# Mutating a nanobody against a DUF6221 family protein

The starting design was a 118-residue nanobody (VHH) set against a largely acidic, helical surface of a DUF6221 family protein from Actinomycetes.

Target sequence: MDELITFLRERLDEDERVASTAGDGGDCGTWTTTGETVDFDQYEISGFHPSTGAHVARHDPARTLREVEAKKRILDELEGFIAEAEDLPQDERNADKAEGFGILRLMALPYSDHPAYQEEWRP

Starting nanobody: EVQLVESGGGLVQPGGSLRLSCTASGMTSSENIMGWYRQAPGNQRELAATIGGTGLTLYADSVKGRFTISRDKNTVYLQMNSLKPEDTAVYYCHLRLSLSGGGSPDYWGQGTQVTVSS

Here is the predicted structure of the unmutated complex.
């Protein structure tokens, strides 16, 4: 359990750092696309296939930071539930921890190609 | 300062119902988990039911199917149906802040007595 939570926090912190340092920092970094061009706020790059440029612009730093915030809030609540489960009657504690693990395993799936990912976490 | 105001306890016959409510105020964060613990005489305080801001719930097996926890913002409710003498306890409202990194502070109500007896 602690290894999976630690893994997720490390991955989310890394995503936040990369997004925060892109463009003008964490409160900007909205990208747009027109034709073969992506506007990265400070500069434009052309020559994209239009579908590639659309994908790039859709996944800008501003969106990444919103995703990370949402995921950190989910992780914090799940960590709280795991703490609450310790106060269940003795014979119930392990079963209820397994439910929290299911959601954590889904949250980790986007990072399944990371070297520290453990295959037993796969849902 | 966080305050938890509970209500709804009392005396009821076996098979009866009660509804507990608890309103929280003074939190520095809206991210929290609220729930109900209970303590029978001579026993340790145990979790009965809890609910998060996302609506996720957790119940002790002894109350599943009979108790329903629900939440409207900072007010939590426990609908207790099919009450049994073994449900007799002091019920405490509980709030845990959902803070990053674990070790989140928690807060307790004063407790409300629920007595199930003929």
């Amino acid at each position: 359990m602690d290894e999976l939570i630690t893994f997720l926090r490390e991955r989310l912190d890394e995503d936040e750092r990369v997004a925060s340092t892109a463009g003008d920092g964490g409160d900007c970094g909205t990208w747009t696309t027109t034709g073969e061009t992506v506007d990265f706020d400070q500069y434009e790059i052309s020559g994209f296939h239009p579908s590639t440029g659309a994908h790039v612009a859709r996944h800008d730093p501003a969106r990444t930071l919103r995703e990370v915030e949402a995921k950190k809030r989910i992780l914090d609540e799940l960590e709280g539930f795991i703490a609450e489960a310790e106060d269940l009657p003795q014979d119930e504690r392990n079963a209820d921890k397994a439910e929290g693990f299911g959601i954590l395993r889904l949250m980790a799936l986007p990072y399944s190609d990371h070297p520290a990912y453990q295959e037993e976490w796969r849902p | 300062e966080v305050q938890l105001v509970e209500s709804g306890g009392g005396l009821v016959q076996p098979g009866g119902s009660l509804r507990l409510s608890c309103t929280a105020s003074g939190m520095t964060s809206s991210e929290n988990i609220m729930g109900w613990y209970r303590q029978a005489p001579g026993n340790q305080r145990e979790l009965a039911a809890t609910i998060g801001g996302t609506g996720l719930t957790l119940y002790a097996d002894s109350v599943k199917g009979r108790f329903t926890i629900s939440r409207d913002k900072n007010t939590v409710y426990l609908q207790m149906n099919s009450l049994k003498p073994e449900d007799t306890a002091v019920y405490y409202c509980h709030l845990r802040l959902s803070l990053s990194g674990g070790g989140s502070p928690d807060y307790w109500g004063q407790g409300t007595q629920v007595t199930v007896s003929s």

Numbering is sequential along each chain, not by an antibody scheme. The nanobody's CDR1 and CDR2 covered target Glu77, Gly80 and Phe81, CDR3 reached target Arg9, Asp76 and Glu84, and the framework rested near target Asp87 and Leu88.

All structures and binding effects described here are computed predictions, not measurements. Mutations were always in the nanobody, and each design was compared with its parent, the best design up to that point.

## Ser30Thr/Glu31Asn

In CDR1, Ser30 had no steady contact, while Glu31 formed a salt bridge with target Arg73. Predicted binding was greatly reduced, and the pair was dropped. The variant could not be placed reliably, so neither mutation could be singled out.

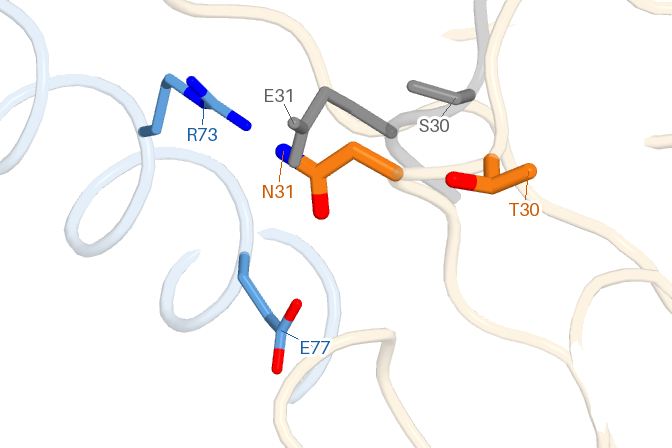
Ser30Thr/Glu31Asn overlaid on the parent's pose near target Arg73 and Glu77, with old side chains gray, new ones orange and target residues blue. Here and below, any dashes link polar atoms that lie close in one sampled model; some don't hold up in repeat predictions, and the text doesn't count them.

## Thr54Val/Thr57Val

In CDR2, Thr54 packed against target Glu77 and hydrogen-bonded to it through both backbone and side chain; Thr57 only grazed target Phe81. The predicted effect was strongly negative. Valine resembles threonine without its hydroxyl, but with no trustworthy model of the complex, the cause stayed open.

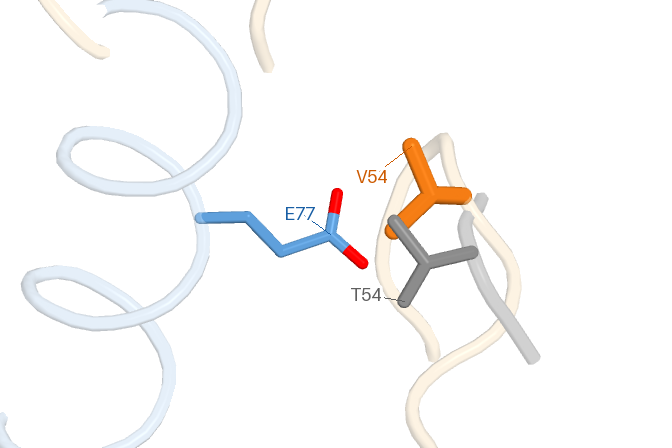
Thr54Val beside target Glu77.

## Ile33Val/Leu56Tyr

Ile33 in CDR1 lay against target Glu77, Gly80 and Phe81, and Leu56 in CDR2 also leaned on Phe81. Predicted binding was weaker, and the variant's placement was uncertain. Shrinking one side chain while enlarging the other may have spoiled the fit around that ring.

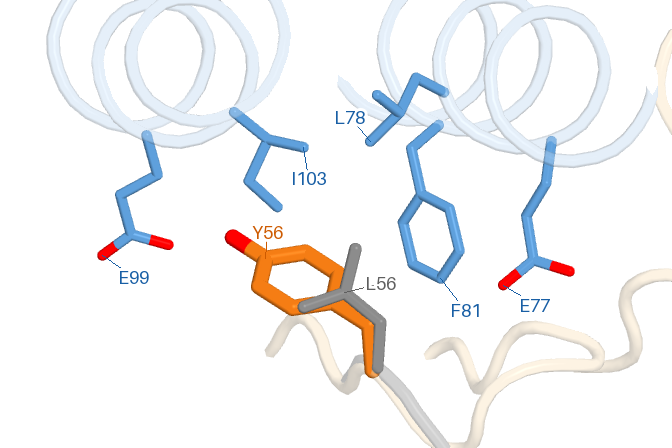
Leu56Tyr overlaid on the parent's pose near target Glu77, Leu78 and Phe81.

## Gly52Leu/Leu58Phe

Gly52 in CDR2 brushed target Glu77 and Phe81, while Leu58 nestled among target Phe81, Ala85, Leu88 and Asp96. These mutations were predicted to destabilize the complex severely. No dependable arrangement emerged; both added bulk, so crowding was one possible cause.

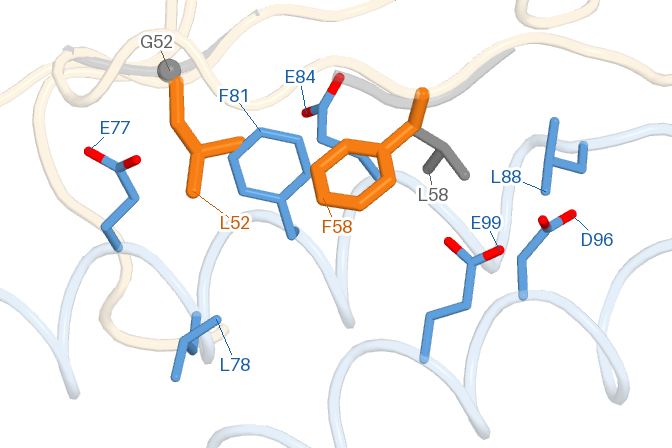
Gly52Leu/Leu58Phe overlaid on the parent's pose near target Glu77, Phe81 and Leu88.

## Ile33Ser/Leu56Arg/Ser98Thr

Ile33 and Leu56 both contacted target Phe81, and Ser98 in CDR3 touched target Asp76. Predicted binding was much weaker, with no clear binding position. Polar replacements for the two hydrophobic residues probably suited the aromatic ring poorly.

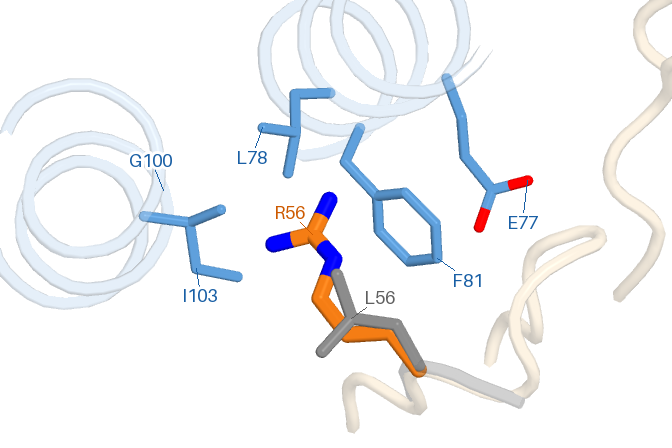
Leu56Arg overlaid on the parent's pose near target Glu77, Leu78 and Phe81.

## Leu56Gly/Arg96His/Gly102Ala

Leu56 covered target Phe81; in CDR3, Arg96 formed a salt bridge with target Glu84 and Gly102 skimmed target Glu79. The predicted effect was sharply negative, and the starting design remained the parent. The model was too uncertain to show contacts, but glycine offers no side chain for packing, and histidine, shorter and usually neutral, seemed a poor substitute in a salt bridge.

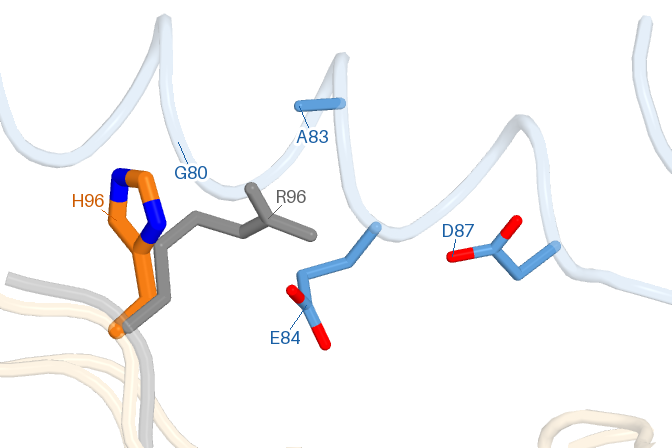
Arg96His overlaid on the parent's pose near target Glu84 and Asp87.

## Glu31Asn/Gly53Val

Glu31 paired with target Arg73, and the backbone of Gly53 in CDR2 hydrogen-bonded to target Glu77. Predicted binding was improved, and this design became the parent.

Asn31 only lightly touched target Arg73, Asp76 and Glu77. Val53 kept the backbone bond, and Ile33 gained packing on target Glu84. Removing a negative charge near an acidic surface may have helped, but Glu31Asn had fared badly alongside Ser30Thr, so its partner mutation mattered. The Arg73 salt bridge was evidently dispensable.

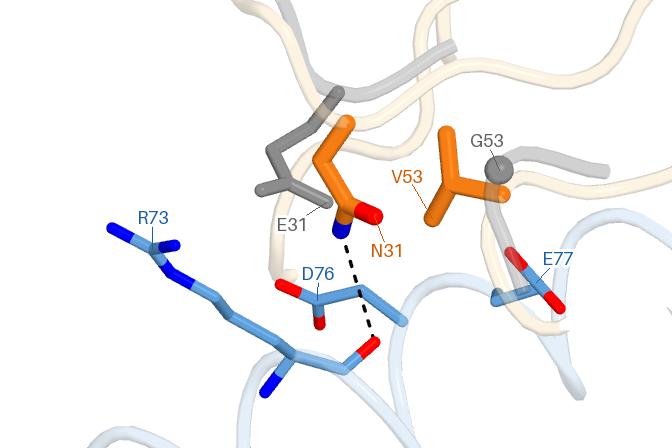
Glu31Asn/Gly53Val beside target Arg73, Asp76 and Glu77.

## Thr28Asp/Ile33Phe/Ser98Tyr

Thr28 in CDR1 had no lasting contact, Ile33 spanned target Glu77, Gly80, Phe81 and Glu84, and Ser98 met target Asp76. The combination was predicted to stabilize the complex, and all three mutations were carried forward.

Asp28 stayed out of the interface, and Phe33 kept isoleucine's partners. Tyr98 packed on target Gly80, Ala83 and Glu84 and hydrogen-bonded to Glu84. Arg96 added a salt bridge with target Asp87, while framework Tyr37 and Leu47 lost contacts with Glu84. Glycine and alanine leave room on a helix surface, which the two rings plausibly filled, though their separate contributions were unresolved.

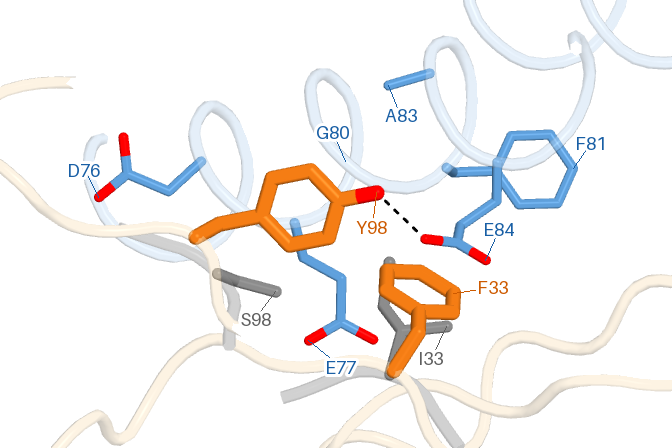
Ile33Phe/Ser98Tyr beside target Gly80, Phe81, Ala83 and Glu84.

## Phe33Leu/Thr50Ile

Phe33 stretched from target Glu77 to Glu84, and Thr50 in CDR2 also packed on Glu84. Predicted binding fell steeply.

Leu33 no longer reached Glu84, while Ile50 touched both it and target Phe81. Arg96 lost its packing on Glu84 and its salt bridge with target Asp87. New hydrogen bonds from Asn31, Tyr37 and Tyr98 apparently could not make up for these losses.

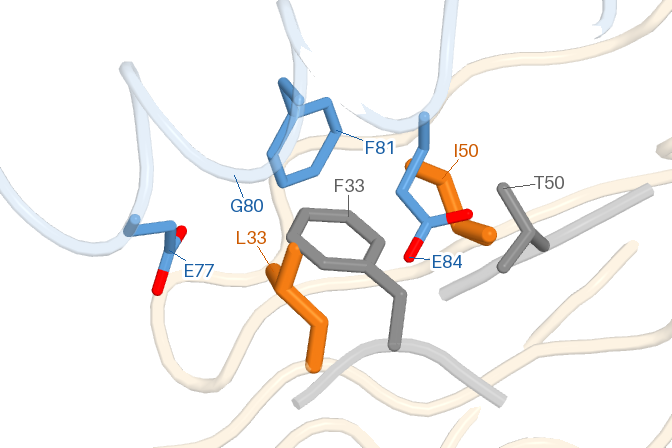
Phe33Leu/Thr50Ile beside target Glu77, Gly80, Phe81 and Glu84.

## Phe33Tyr/Leu58Met

Phe33 sat over target Gly80 and its neighbors, and Leu58 contacted target Phe81, Glu84, Ala85, Leu88 and Asp96. Predicted binding was essentially unchanged, so the parent was kept.

Tyr33 retained most of the packing and hydrogen-bonded to the target backbone at Glu77 and Phe81. Met58 kept leucine's partners, while Arg96 lost its packing on Glu84. Preserving an aromatic ring and a flexible hydrophobic chain seemed enough to maintain the fit.

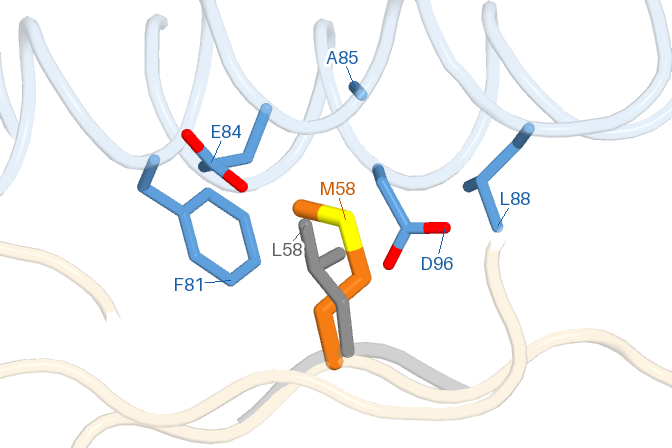
Leu58Met among target Phe81, Glu84, Ala85, Leu88 and Asp96.

## Phe33Val/Tyr98Ser

Both rings rested on target Gly80 and Glu84, and Tyr98 also hydrogen-bonded to Glu84. The pair was predicted to destabilize the complex substantially.

Val33 lost target Glu77, and Ser98 touched only target Asp76. Tyr37 and Leu47 regained contact with Glu84, but Leu58 and Arg96 stopped packing on it. The smaller side chains probably left the helix poorly covered.

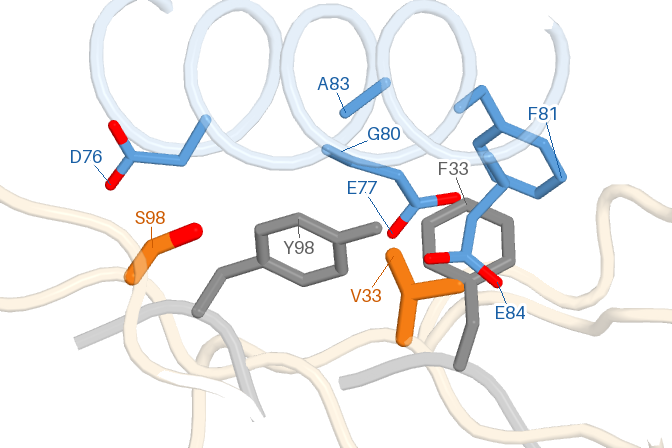
Phe33Val/Tyr98Ser beside target Asp76, Glu77, Gly80 and Glu84.

## Val53Ile/Thr57Pro

In the parent, Val53 made slight contact with target Glu77, as did Thr57 with target Phe81. Predicted binding was far weaker, and no convincing complex was modelled. Such marginal contacts explained little; proline, which restricts the backbone and lacks an amide hydrogen, may have distorted CDR2.

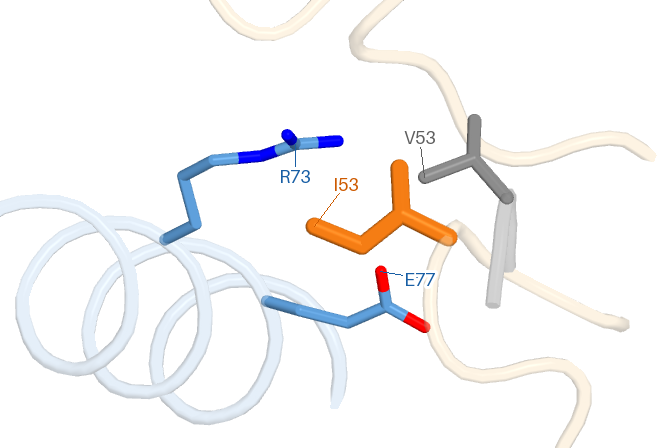
Val53Ile overlaid on the parent's pose near target Arg73 and Glu77.

## Leu56Phe/Tyr98Phe

Leu56 packed on target Phe81, while Tyr98 covered target Gly80 and Ala83 and hydrogen-bonded to target Glu84. The predicted effect was heavily negative, leaving the binding position unresolved. Phe98 could not supply that hydrogen bond, and a ring at position 56 may have fitted badly; either could have been responsible.

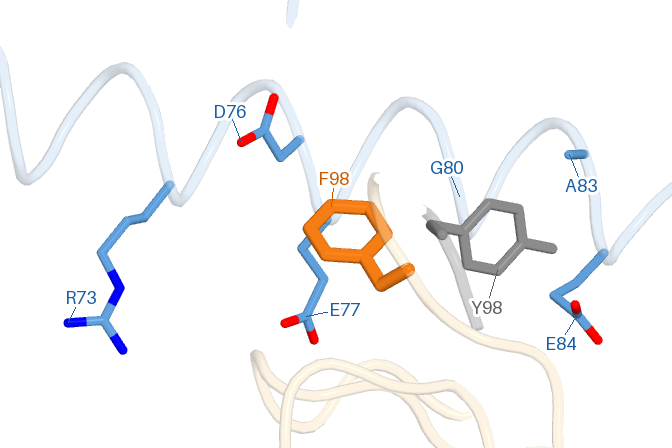
Tyr98Phe overlaid on the parent's pose near target Gly80, Ala83 and Glu84.

## Thr54Arg/Leu56Val

Thr54 held target Glu77 through packing and hydrogen bonds, and Leu56 adjoined target Phe81. Predicted binding was markedly reduced, with no reliable model to inspect. Arginine might have been repelled by target Arg73, or valine might have been too short to replace leucine.

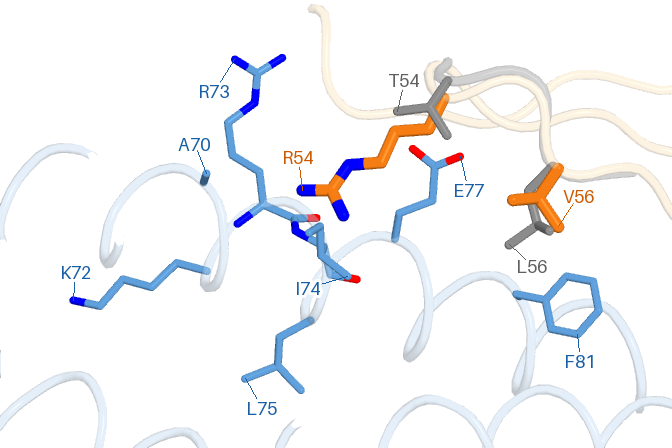
Thr54Arg/Leu56Val overlaid on the parent's pose near target Arg73, Glu77 and Phe81.

## Asn31Arg/Thr54Leu

Asn31 packed on target Asp76 and hydrogen-bonded to its backbone, while Thr54 engaged target Glu77. Predicted binding was stronger, and both mutations were kept.

Arg31 formed salt bridges with target Asp76 and Glu79, despite lying near the like charge of target Arg9. Leu54 gave up the side-chain hydrogen bond but kept the backbone one, and packed on target Arg73 and Glu77. Gly55 gained a backbone bond to Glu77, while Tyr98 lost its packing on target Glu84. Better charge matching and packing along the target's long side chains may both have contributed.

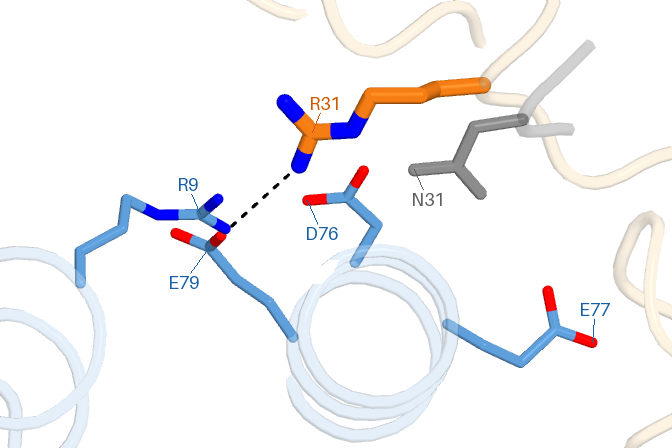
Asn31Arg beside target Arg9, Asp76, Glu77 and Glu79.

## What the target wants from a binder

The best design overall carried Thr28Asp/Glu31Arg/Ile33Phe/Gly53Val/Thr54Leu/Ser98Tyr. Its interface was modelled with confidence, and its predicted binding was much stronger than that of the starting design.

Final nanobody: EVQLVESGGGLVQPGGSLRLSCTASGMDSSRNFMGWYRQAPGNQRELAATIGVLGLTLYADSVKGRFTISRDKNTVYLQMNSLKPEDTAVYYCHLRLYLSGGGSPDYWGQGTQVTVSS

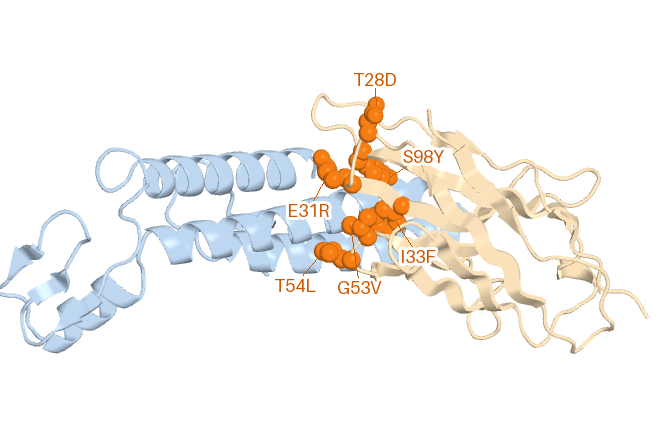
The final complex, with the target pale blue, the nanobody pale orange and side chains that differ from the start as orange spheres.

The predictions favored aromatic cover for the target helix around Gly80: Phe or Tyr at nanobody position 33, and Tyr at 98, whose hydroxyl reached target Glu84. Beside target Phe81, they favored Leu at 56 and Leu or Met at 58.

For the acidic surroundings, they favored Arg31 facing target Asp76 and Glu79, and Arg96 facing target Glu84 and Asp87. Target Glu77 was held by the CDR2 backbone from positions 53 to 56, with Val53 and Leu54 as the preferred side chains. Framework Tyr37 and Leu47, never mutated, supported the edge at target Asp87 and Leu88.

The predictions argued against shrinking the residues at 33 and 98, replacing Leu56 or Thr57, or adding bulk at 52 and 58. Because mutations always came in groups, these warnings applied most firmly to the combinations tried.